The target is a cytosolic protein from Lacticaseibacillus.

Target sequence: METYNDVLKLLKRYGTYVHLGKRLYDMELVAIELDRLHKTGLLENSDYARAKIILNHAHEEEVRNPLKLTTRRKDTDDR

Starting nanobody, numbered sequentially along the chain: QVQLVESGGGLVQPGGSLRLSCAASGSTFITLVTGWYRQAPGKQRELVAHITILGHTNYADSVKGRFTISRDNAKNTVYLQMNSLKPEDTAVYYCNEERVERRGGIYYPVEEYDSWGQGTQVTVSS

Predicted starting complex, target first:
Amino acid sequence: METYNDVLKLLKRYGTYVHLGKRLYDMELVAIELDRLHKTGLLENSDYARAKIILNHAHEEEVRNPLKLTTRRKDTDDR
Amino acid sequence: QVQLVESGGGLVQPGGSLRLSCAASGSTFITLVTGWYRQAPGKQRELVAHITILGHTNYADSVKGRFTISRDNAKNTVYLQMNSLKPEDTAVYYCNEERVERRGGIYYPVEEYDSWGQGTQVTVSS
């Protein structure tokens, strides 16, 4: 497990699918789901620790590059 | 059904402070982001600040350093602390949310309403 997509595949194996199309919001929901699976004992500690590291790195990159964030104002799909 | 209620507006002197509240009630939906917006007469509504589900914040340049957005998850309430208020901050302030539903492990956007509430008037008079 090396990439953000691998973290998504991991969640999918546990029946969770996160794809709203807005990367920052998706990543924040993924973090919540990882924490939930770990807290309930469904996710092994090693998988949780690895997924958390990958996710935190991807999330920090997304926050640092706010121009990649789709704004709601110009999104015609909302209208 | 989610209802958002803005409160905390009023008349204040320049340099004064106000705290706005955005309270949500009756929701089973998950809030991704809450934003404060403002609209002065004859102007377009503009984003003032927003806060994401994990607490990341962003501010319009005109309010950076003066306004602080925060969330109390236990009360399902988002606040806008406004300090060092200026006459140019005079507007009706609105909150709005982007929401999702978690159903069977899958997240779906909730675009149920495209309407704004009444808002709360903030007046900064010299």
């Amino acid at each position: 497990m090396e990439t953000y997509n691998d973290v998504l595949k991991l969640l999918k194996r546990y029946g969770t699918y996160v794809h709203l199309g807005k990367r920052l919001y998706d990543m924040e929901l993924v973090a919540i789901e990882l924490d939930r699976l770990h807290k309930t004992g469904l996710l092994e500690n090693s998988d949780y620790a690895r997924a958390k590291i990958i996710l935190n790195h991807a999330h920090e990159e997304e926050v640092r590059n706010p121009l990649k964030l789709t704004t709601r104002r110009k999104d015609t799909d909302d209208r | 059904q989610v209802q958002l209620v803005e409160s905390g507006g009023g008349l204040v002197q320049p340099g004064g402070s106000l705290r706005l509240s955005c309270a949500a009630s009756g929701s089973t939906f998950i809030t991704l982001v809450t934003g404060w917006y403002r609209q002065a007469p004859g102007k377009q509504r503009e984003l003032v600040a927003h806060i994401t589900i994990l607490g990341h914040t962003n501010y319009a340049d005109s309010v950076k350093g003066r306004f602080t957005i925060s969330r109390d998850n236990a009360k399902n309430t988002v606040y806008l602390q406004m300090n060092s208020l200026k006459p140019e901050d005079t507007a009706v302030y609105y909150c709005n949310e982007e929401r999702v539903e978690r159903r069977g492990g899958i997240y779906y956007p909730v675009e149920e309403y495209d309407s704004w509430g009444q808002g709360t008037q903030v007046t900064v008079s010299s």

All structures and binding effects here come from computation, not measurement.

Q: Are L32S and R102E together deleterious to binding of the target?

A: Yes, they are predicted to be deleterious. In the starting template, binder L32 in CDR1 rests against target L20, Y25 and L29, and R102 in CDR3 forms a salt bridge with target E33. The candidate cannot be placed reliably, perhaps because serine gives up hydrophobic contact and glutamate faces another acid.

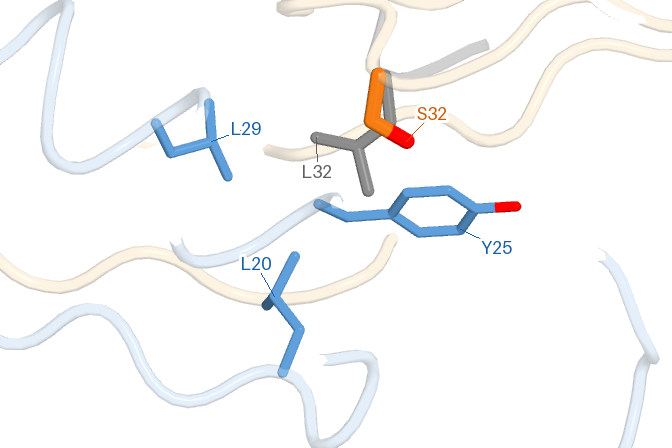
L32S beside target L20, Y25 and L29, with the old side chain gray, the new one orange and target residues blue. Each close-up shows one of several predicted models, with close polar atoms joined by dashes; the discussion ignores those that don't recur across predictions.

Q: How does binding shift, if at all, with L32I and P109Y?

A: Predicted binding shifts upward, and this becomes the template. Binder I32 keeps target Y25 and L29 but leaves L20. In CDR3, proline only grazed target L20, whereas Y109 lies against it and R72. The pose moves, adding a salt bridge from binder E111 to target R72. The larger ring plausibly helps, though neither mutation is tested alone.

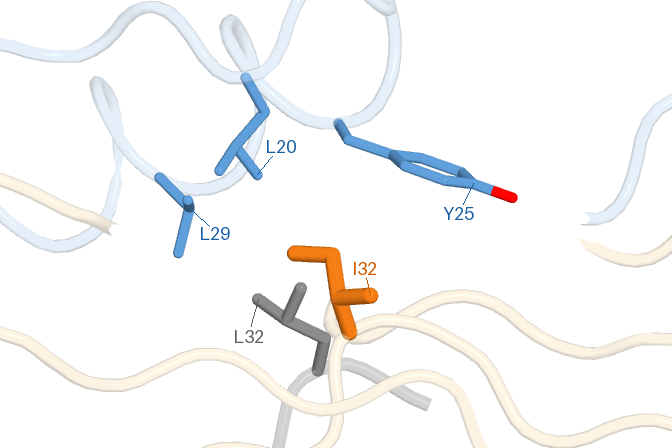
L32I beside target L20, Y25 and L29.

Q: Before I order T52S with L54D, does the pair hurt binding?

A: Yes, predicted binding suffers badly, and no reliable pose emerges. In the template's CDR2, T52 and the L54 backbone both hydrogen-bond to target E28. Aspartate would put a negative charge beside that glutamate, a likely source of repulsion.

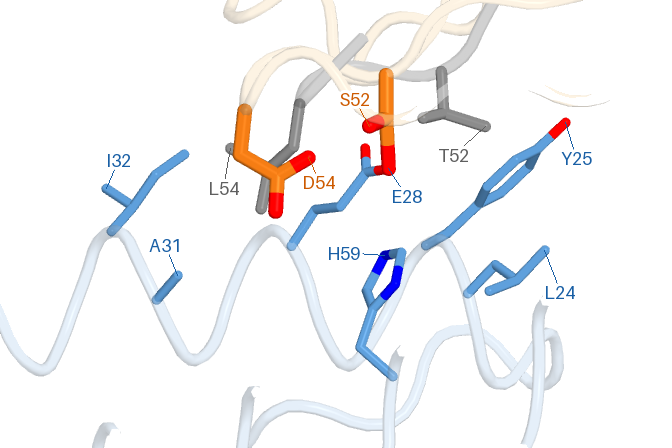
L54D and T52S near target L24, Y25, E28 and I32.

Q: Is the combination of N96Y, Y107R and E111Q deleterious?

A: Yes, severely so in the prediction, which finds no dependable placement. Binder Y107 lay against target V18, L29 and E33 and hydrogen-bonded to E33, a double role that arginine may fill poorly. Glutamine also cannot keep E111's salt bridge to target R72, while N96 had little contact to lose.

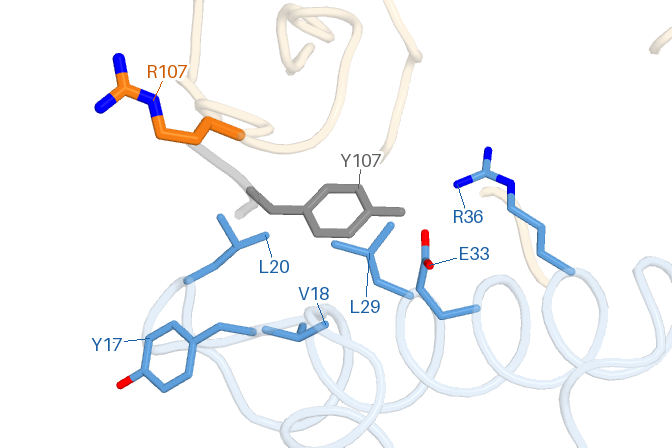
Y107R near target V18, L29 and E33, with the candidate laid onto the earlier pose.

Q: Could you tell me how binding shifts with R99L and Y108G?

A: It is predicted to shift upward, and both CDR3 mutations enter the template. Binder position 99 has no lasting target contact, and 108 only brushes target L20, before and after. Nearby, binder V100 gains target L29 and Y107 gains T16, although two hydrogen bonds elsewhere disappear. The effect may be indirect, through loop shape.

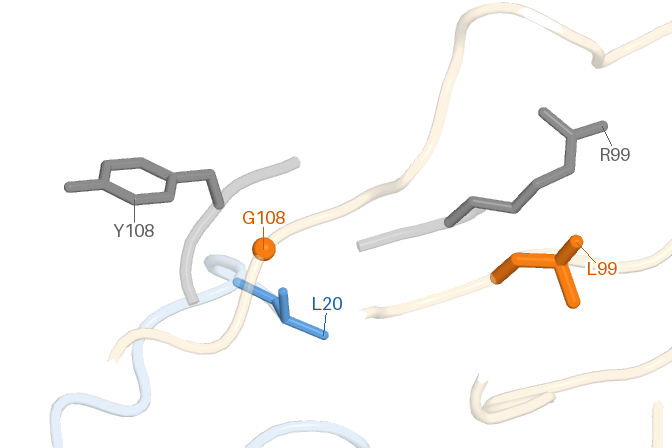
Y108G and R99L with target L20.

Q: Would ordering H56L, R102M and Y109R cost me binding?

A: Yes, the predicted loss is large. In a shifted pose, binder L56 in CDR2 adds target L24 and H59 to its contact with V63. However, M102 loses the salt bridge to target E33, and R109 scarcely reaches L20. These CDR3 losses probably outweigh the gain.

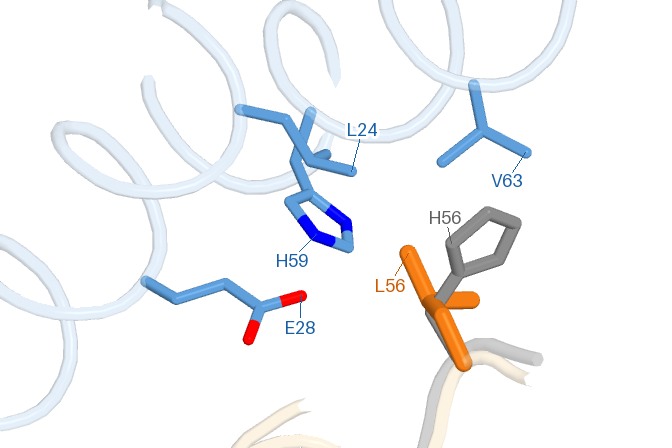
H56L beside target L24, E28, H59 and V63.

Q: Are G105F and I106V deleterious to binding?

A: Yes, strongly, according to the prediction. Binder F105 in CDR3 keeps the backbone hydrogen bond with target Y17 and adds contact with G15, while V106 still touches Y17. The contacts do not explain the drop, though the loop may need glycine's backbone freedom.

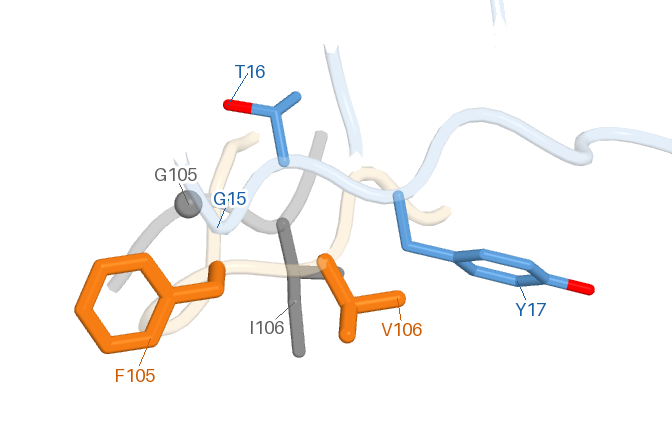
G105F and I106V beside target G15, T16 and Y17.

Q: Which way does binding move with I32E and T52M?

A: It moves sharply downward in the prediction. Binder E32 loses target Y25 and L29, a hydrophobic surface ill suited to a charge. M52 reaches target L24 and Y25 but lacks the hydroxyl that bonded to E28.

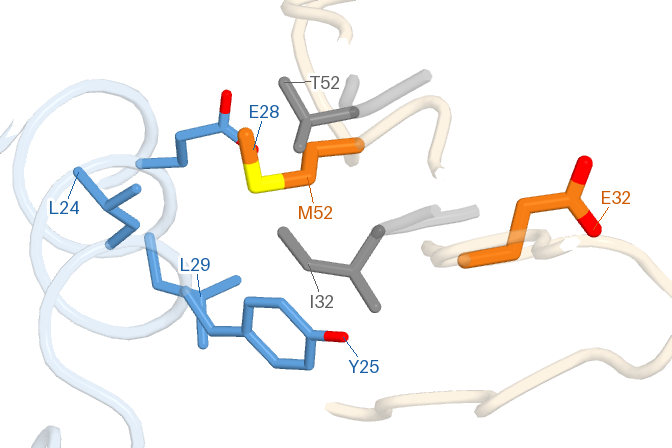
T52M and I32E near target L24, Y25, E28 and L29.

Q: Before I32A, T52L and I53V go on the order sheet, do they hurt binding?

A: Yes, binding is expected to suffer greatly. Binder A32 seems too short to reach target Y25 and L29. L52 touches target L24, Y25 and E28 but again forfeits the hydroxyl's bond. V53 keeps contact with target I32 and gains a backbone hydrogen bond to E28, apparently too little compensation.

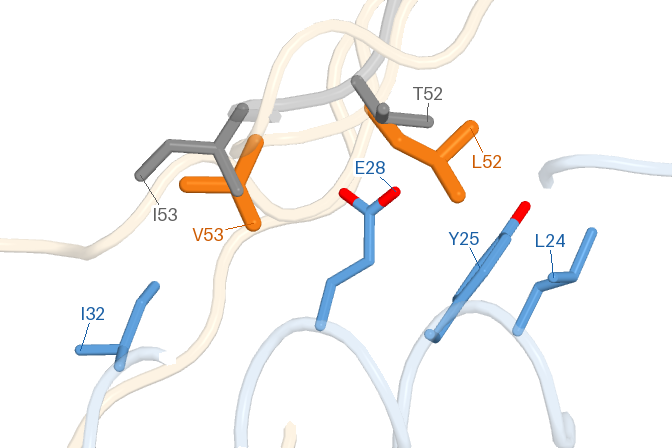
T52L and I53V near target L24, Y25, E28 and I32.

Q: Is G105T with Y109W deleterious?

A: Yes, it is predicted to be highly deleterious. Binder T105 adds a hydrogen bond to the backbone of target G15. W109 adds one to the backbone of target L20 and extends to Y25 and R73. These richer contacts leave the loss unexplained.

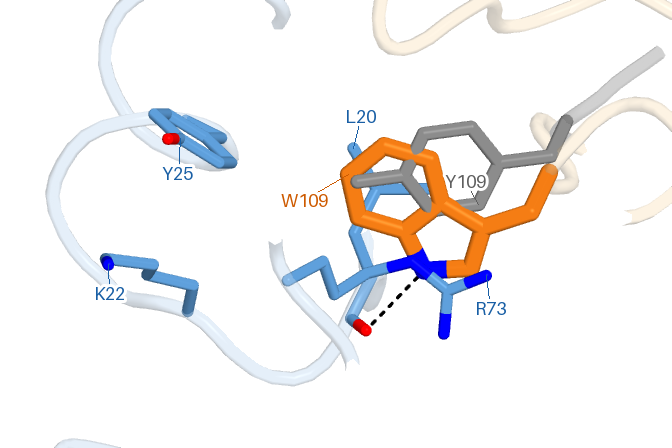
Y109W beside target L20, K22, Y25 and R73.

Q: How does binding shift with I53L and V100F?

A: Predicted binding falls steeply. Binder L53 still touches target I32 and gains a backbone hydrogen bond to E28. V100 touched both target L20 and L29, but F100 keeps only L29, and binder I32 swaps L29 for L20. The bulky ring may be disturbing this hydrophobic cluster.

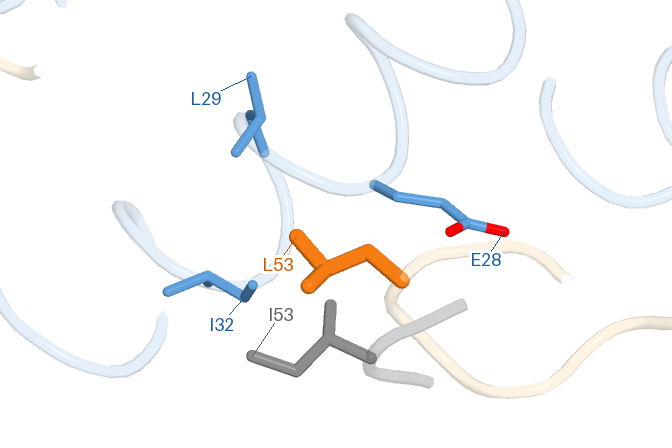
I53L beside target E28, L29 and I32.

Q: If I order I53A, G105N and Y107F, does binding suffer?

A: Yes, heavily in the prediction, and the pose becomes uncertain. Phenylalanine lacks the hydroxyl with which binder Y107 can bond to target E33. Alanine offers target I32 less surface, and asparagine replaces the glycine paired with target Y17. Any of these could contribute.

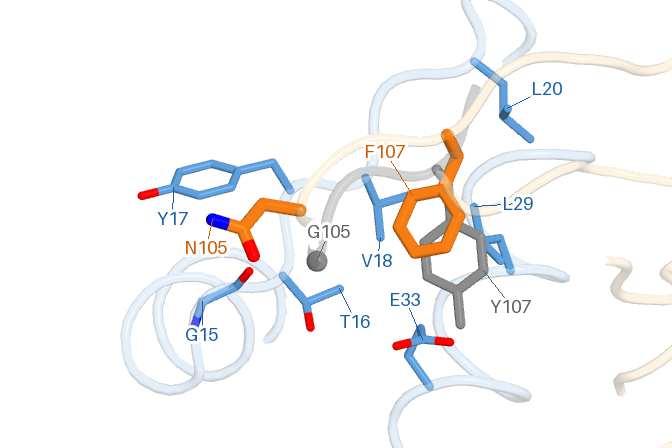
Y107F and G105N near target G15, Y17, L29 and E33.

Q: Are I106F and Y109R deleterious to binding?

A: Yes, the computed penalty is large. Binder F106 still lies against target Y17. As the pose shifts, R109 leaves target L20 and sits near the like-charged K22. Both candidates with R109 lose close contact with L20, suggesting that arginine is a poor fit.

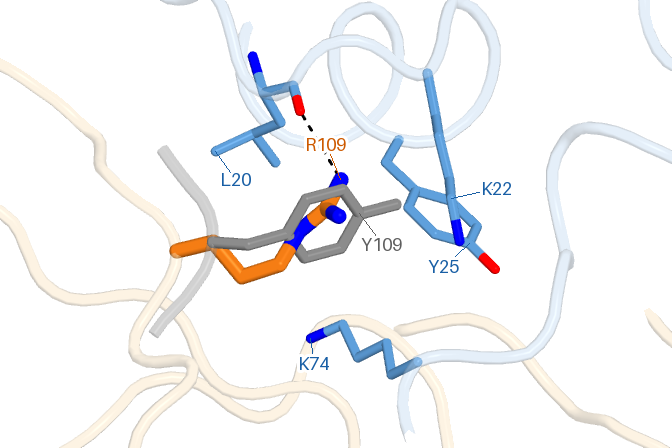
Y109R near target L20, K22 and Y25, with the old binder laid onto the new pose.

Q: What happens to binding with I53L, H56V and E112G?

A: It rises in the prediction, and all three join the template. The pose adjusts, with binder L53 keeping target I32 while adding contact and a backbone hydrogen bond with E28. V56 touches target L24 as well as V63, and binder I30 gains target L29. Position 112 stays out of steady contact. I53L also appeared in a much weaker candidate, so its accompanying mutations seem to matter.

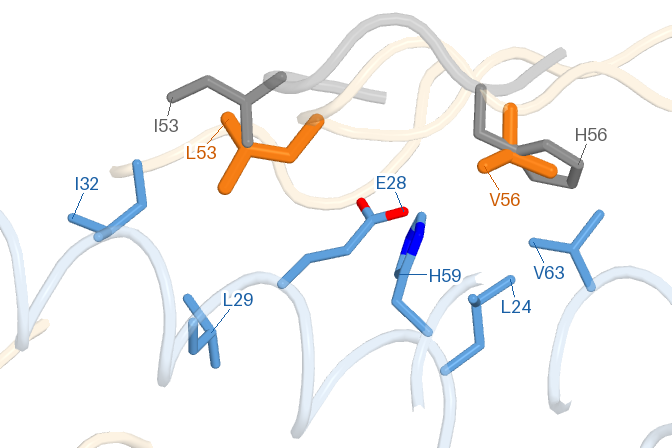
H56V and I53L near target L24, E28, I32 and V63.

Q: Before I order R102Y with G105T, will binding be hurt?

A: Yes, predicted binding suffers. Binder Y102 hydrogen-bonds to target R36 and removes the like-charge pairing there, but gives up the E33 salt bridge and a hydrogen bond to T16. T105 keeps the backbone bond with target Y17. The salt bridge may be worth more than the repulsion costs.

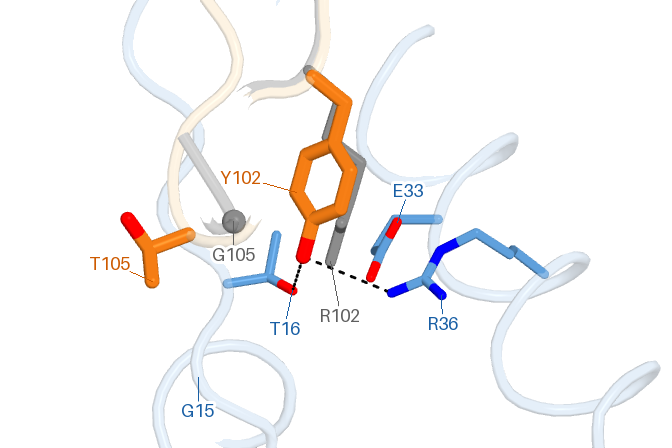
R102Y and G105T near target G15, T16, E33 and R36.

Q: Is Y109F with E111W deleterious?

A: Yes, the model predicts a severe loss. Binder W111, at a position previously without steady contact, settles against target L20, K22 and Y25. F109 moves from target L20 to V18, L29 and E33. In this altered pose, binder G105 and Y107 both lose their backbone bonds with target Y17, which probably costs more than the rings gain.

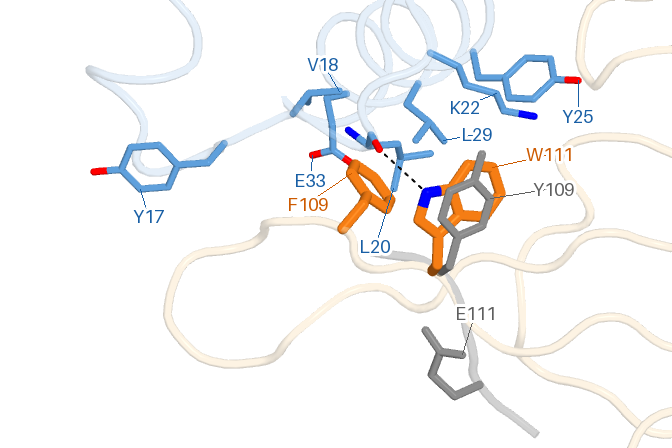
Y109F and E111W near target Y17, L20, Y25 and L29, with the old binder laid onto the new pose.

Q: Could you tell me how binding shifts with I32L, V56H and Y109P?

A: It is predicted to shift far downward when these starting residues return. Binder L32 regains target L20, but H56 loses L24, P109 only skims L20, and I30 leaves L29. This supports the earlier mutations as a group without separating them.

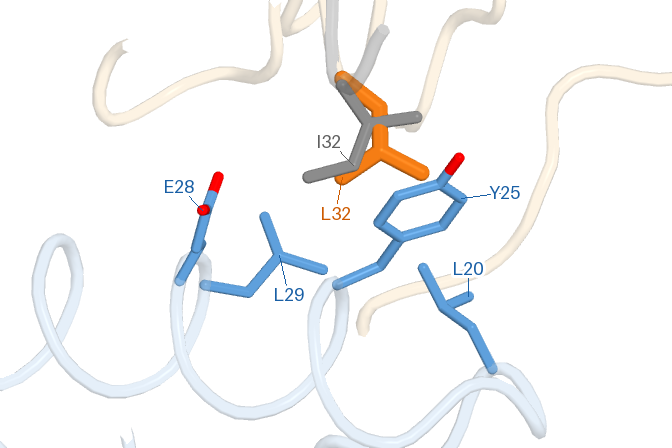
I32L beside target L20, Y25, E28 and L29.

Q: Do I30T and G108N hurt binding if I order them together?

A: Yes, binding is expected to suffer. In CDR1, the smaller, more polar T30 hardly reaches target L29, where isoleucine made hydrophobic contact. N108 only brushes target L20, as glycine did, but could stiffen the loop.

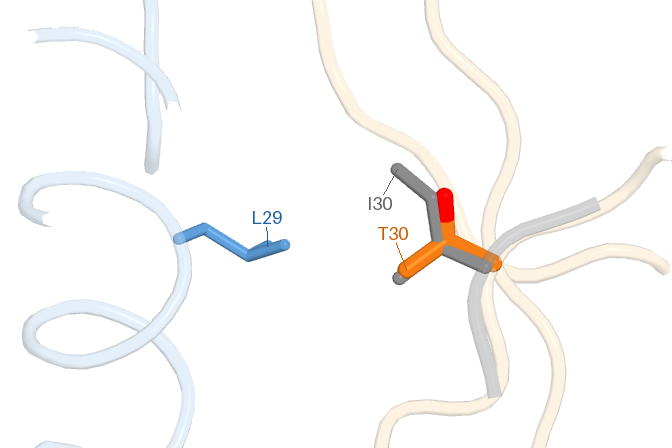
I30T beside target L29.

Q: Are G104F and D114E deleterious to binding?

A: No, they are predicted to be about neutral, and the template stays. Binder position 104 only grazes target G15 with either residue, and 114 makes no lasting contact. Both CDR3 sites appear peripheral.

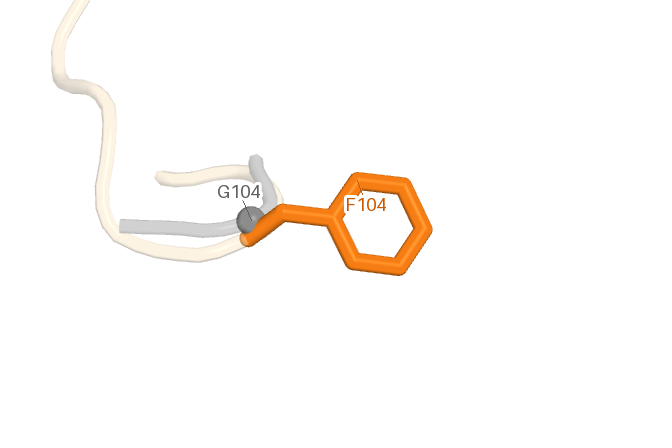
G104F, with no target residue close enough to be drawn.

The best design carries L32I, I53L, H56V, R99L, Y108G, P109Y and E112G. It is predicted to bind far better than the starting nanobody, with a confidently modelled interface.

Final sequence: QVQLVESGGGLVQPGGSLRLSCAASGSTFITIVTGWYRQAPGKQRELVAHITLLGVTNYADSVKGRFTISRDNAKNTVYLQMNSLKPEDTAVYYCNEELVERRGGIYGYVEGYDSWGQGTQVTVSS

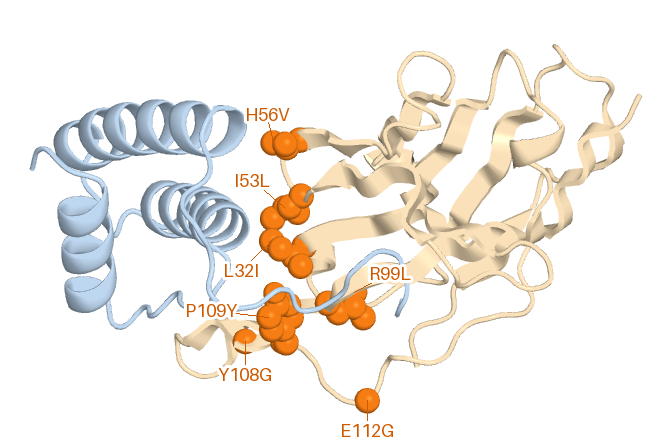
The final complex, with the target pale blue, the binder pale orange and side chains that differ from the start as orange spheres.

The predictions favor hydrophobic cover over target L20, Y25 and L29, supplied by binder I30, I32, V33, V100 and Y109. In CDR2, they favor binder T52's hydroxyl and the backbones of L53 and L54 bonding to target E28, with L53 against target I32 and V56 against target L24 and V63. In CDR3, they favor binder G105 and Y107 pairing backbones with target Y17, I106 resting on that ring, and Y107 and the positive R102 both engaging target E33.

Since the mutations come in groups, the cautions are inferences. The predictions disfavor small or charged residues at binder position 32, an acid near target E28, arginine at binder 109, and replacement of binder T52, R102, G105 or Y107. Extra bulk at binder 100, 109 or 111 also fares poorly, even where it adds contacts.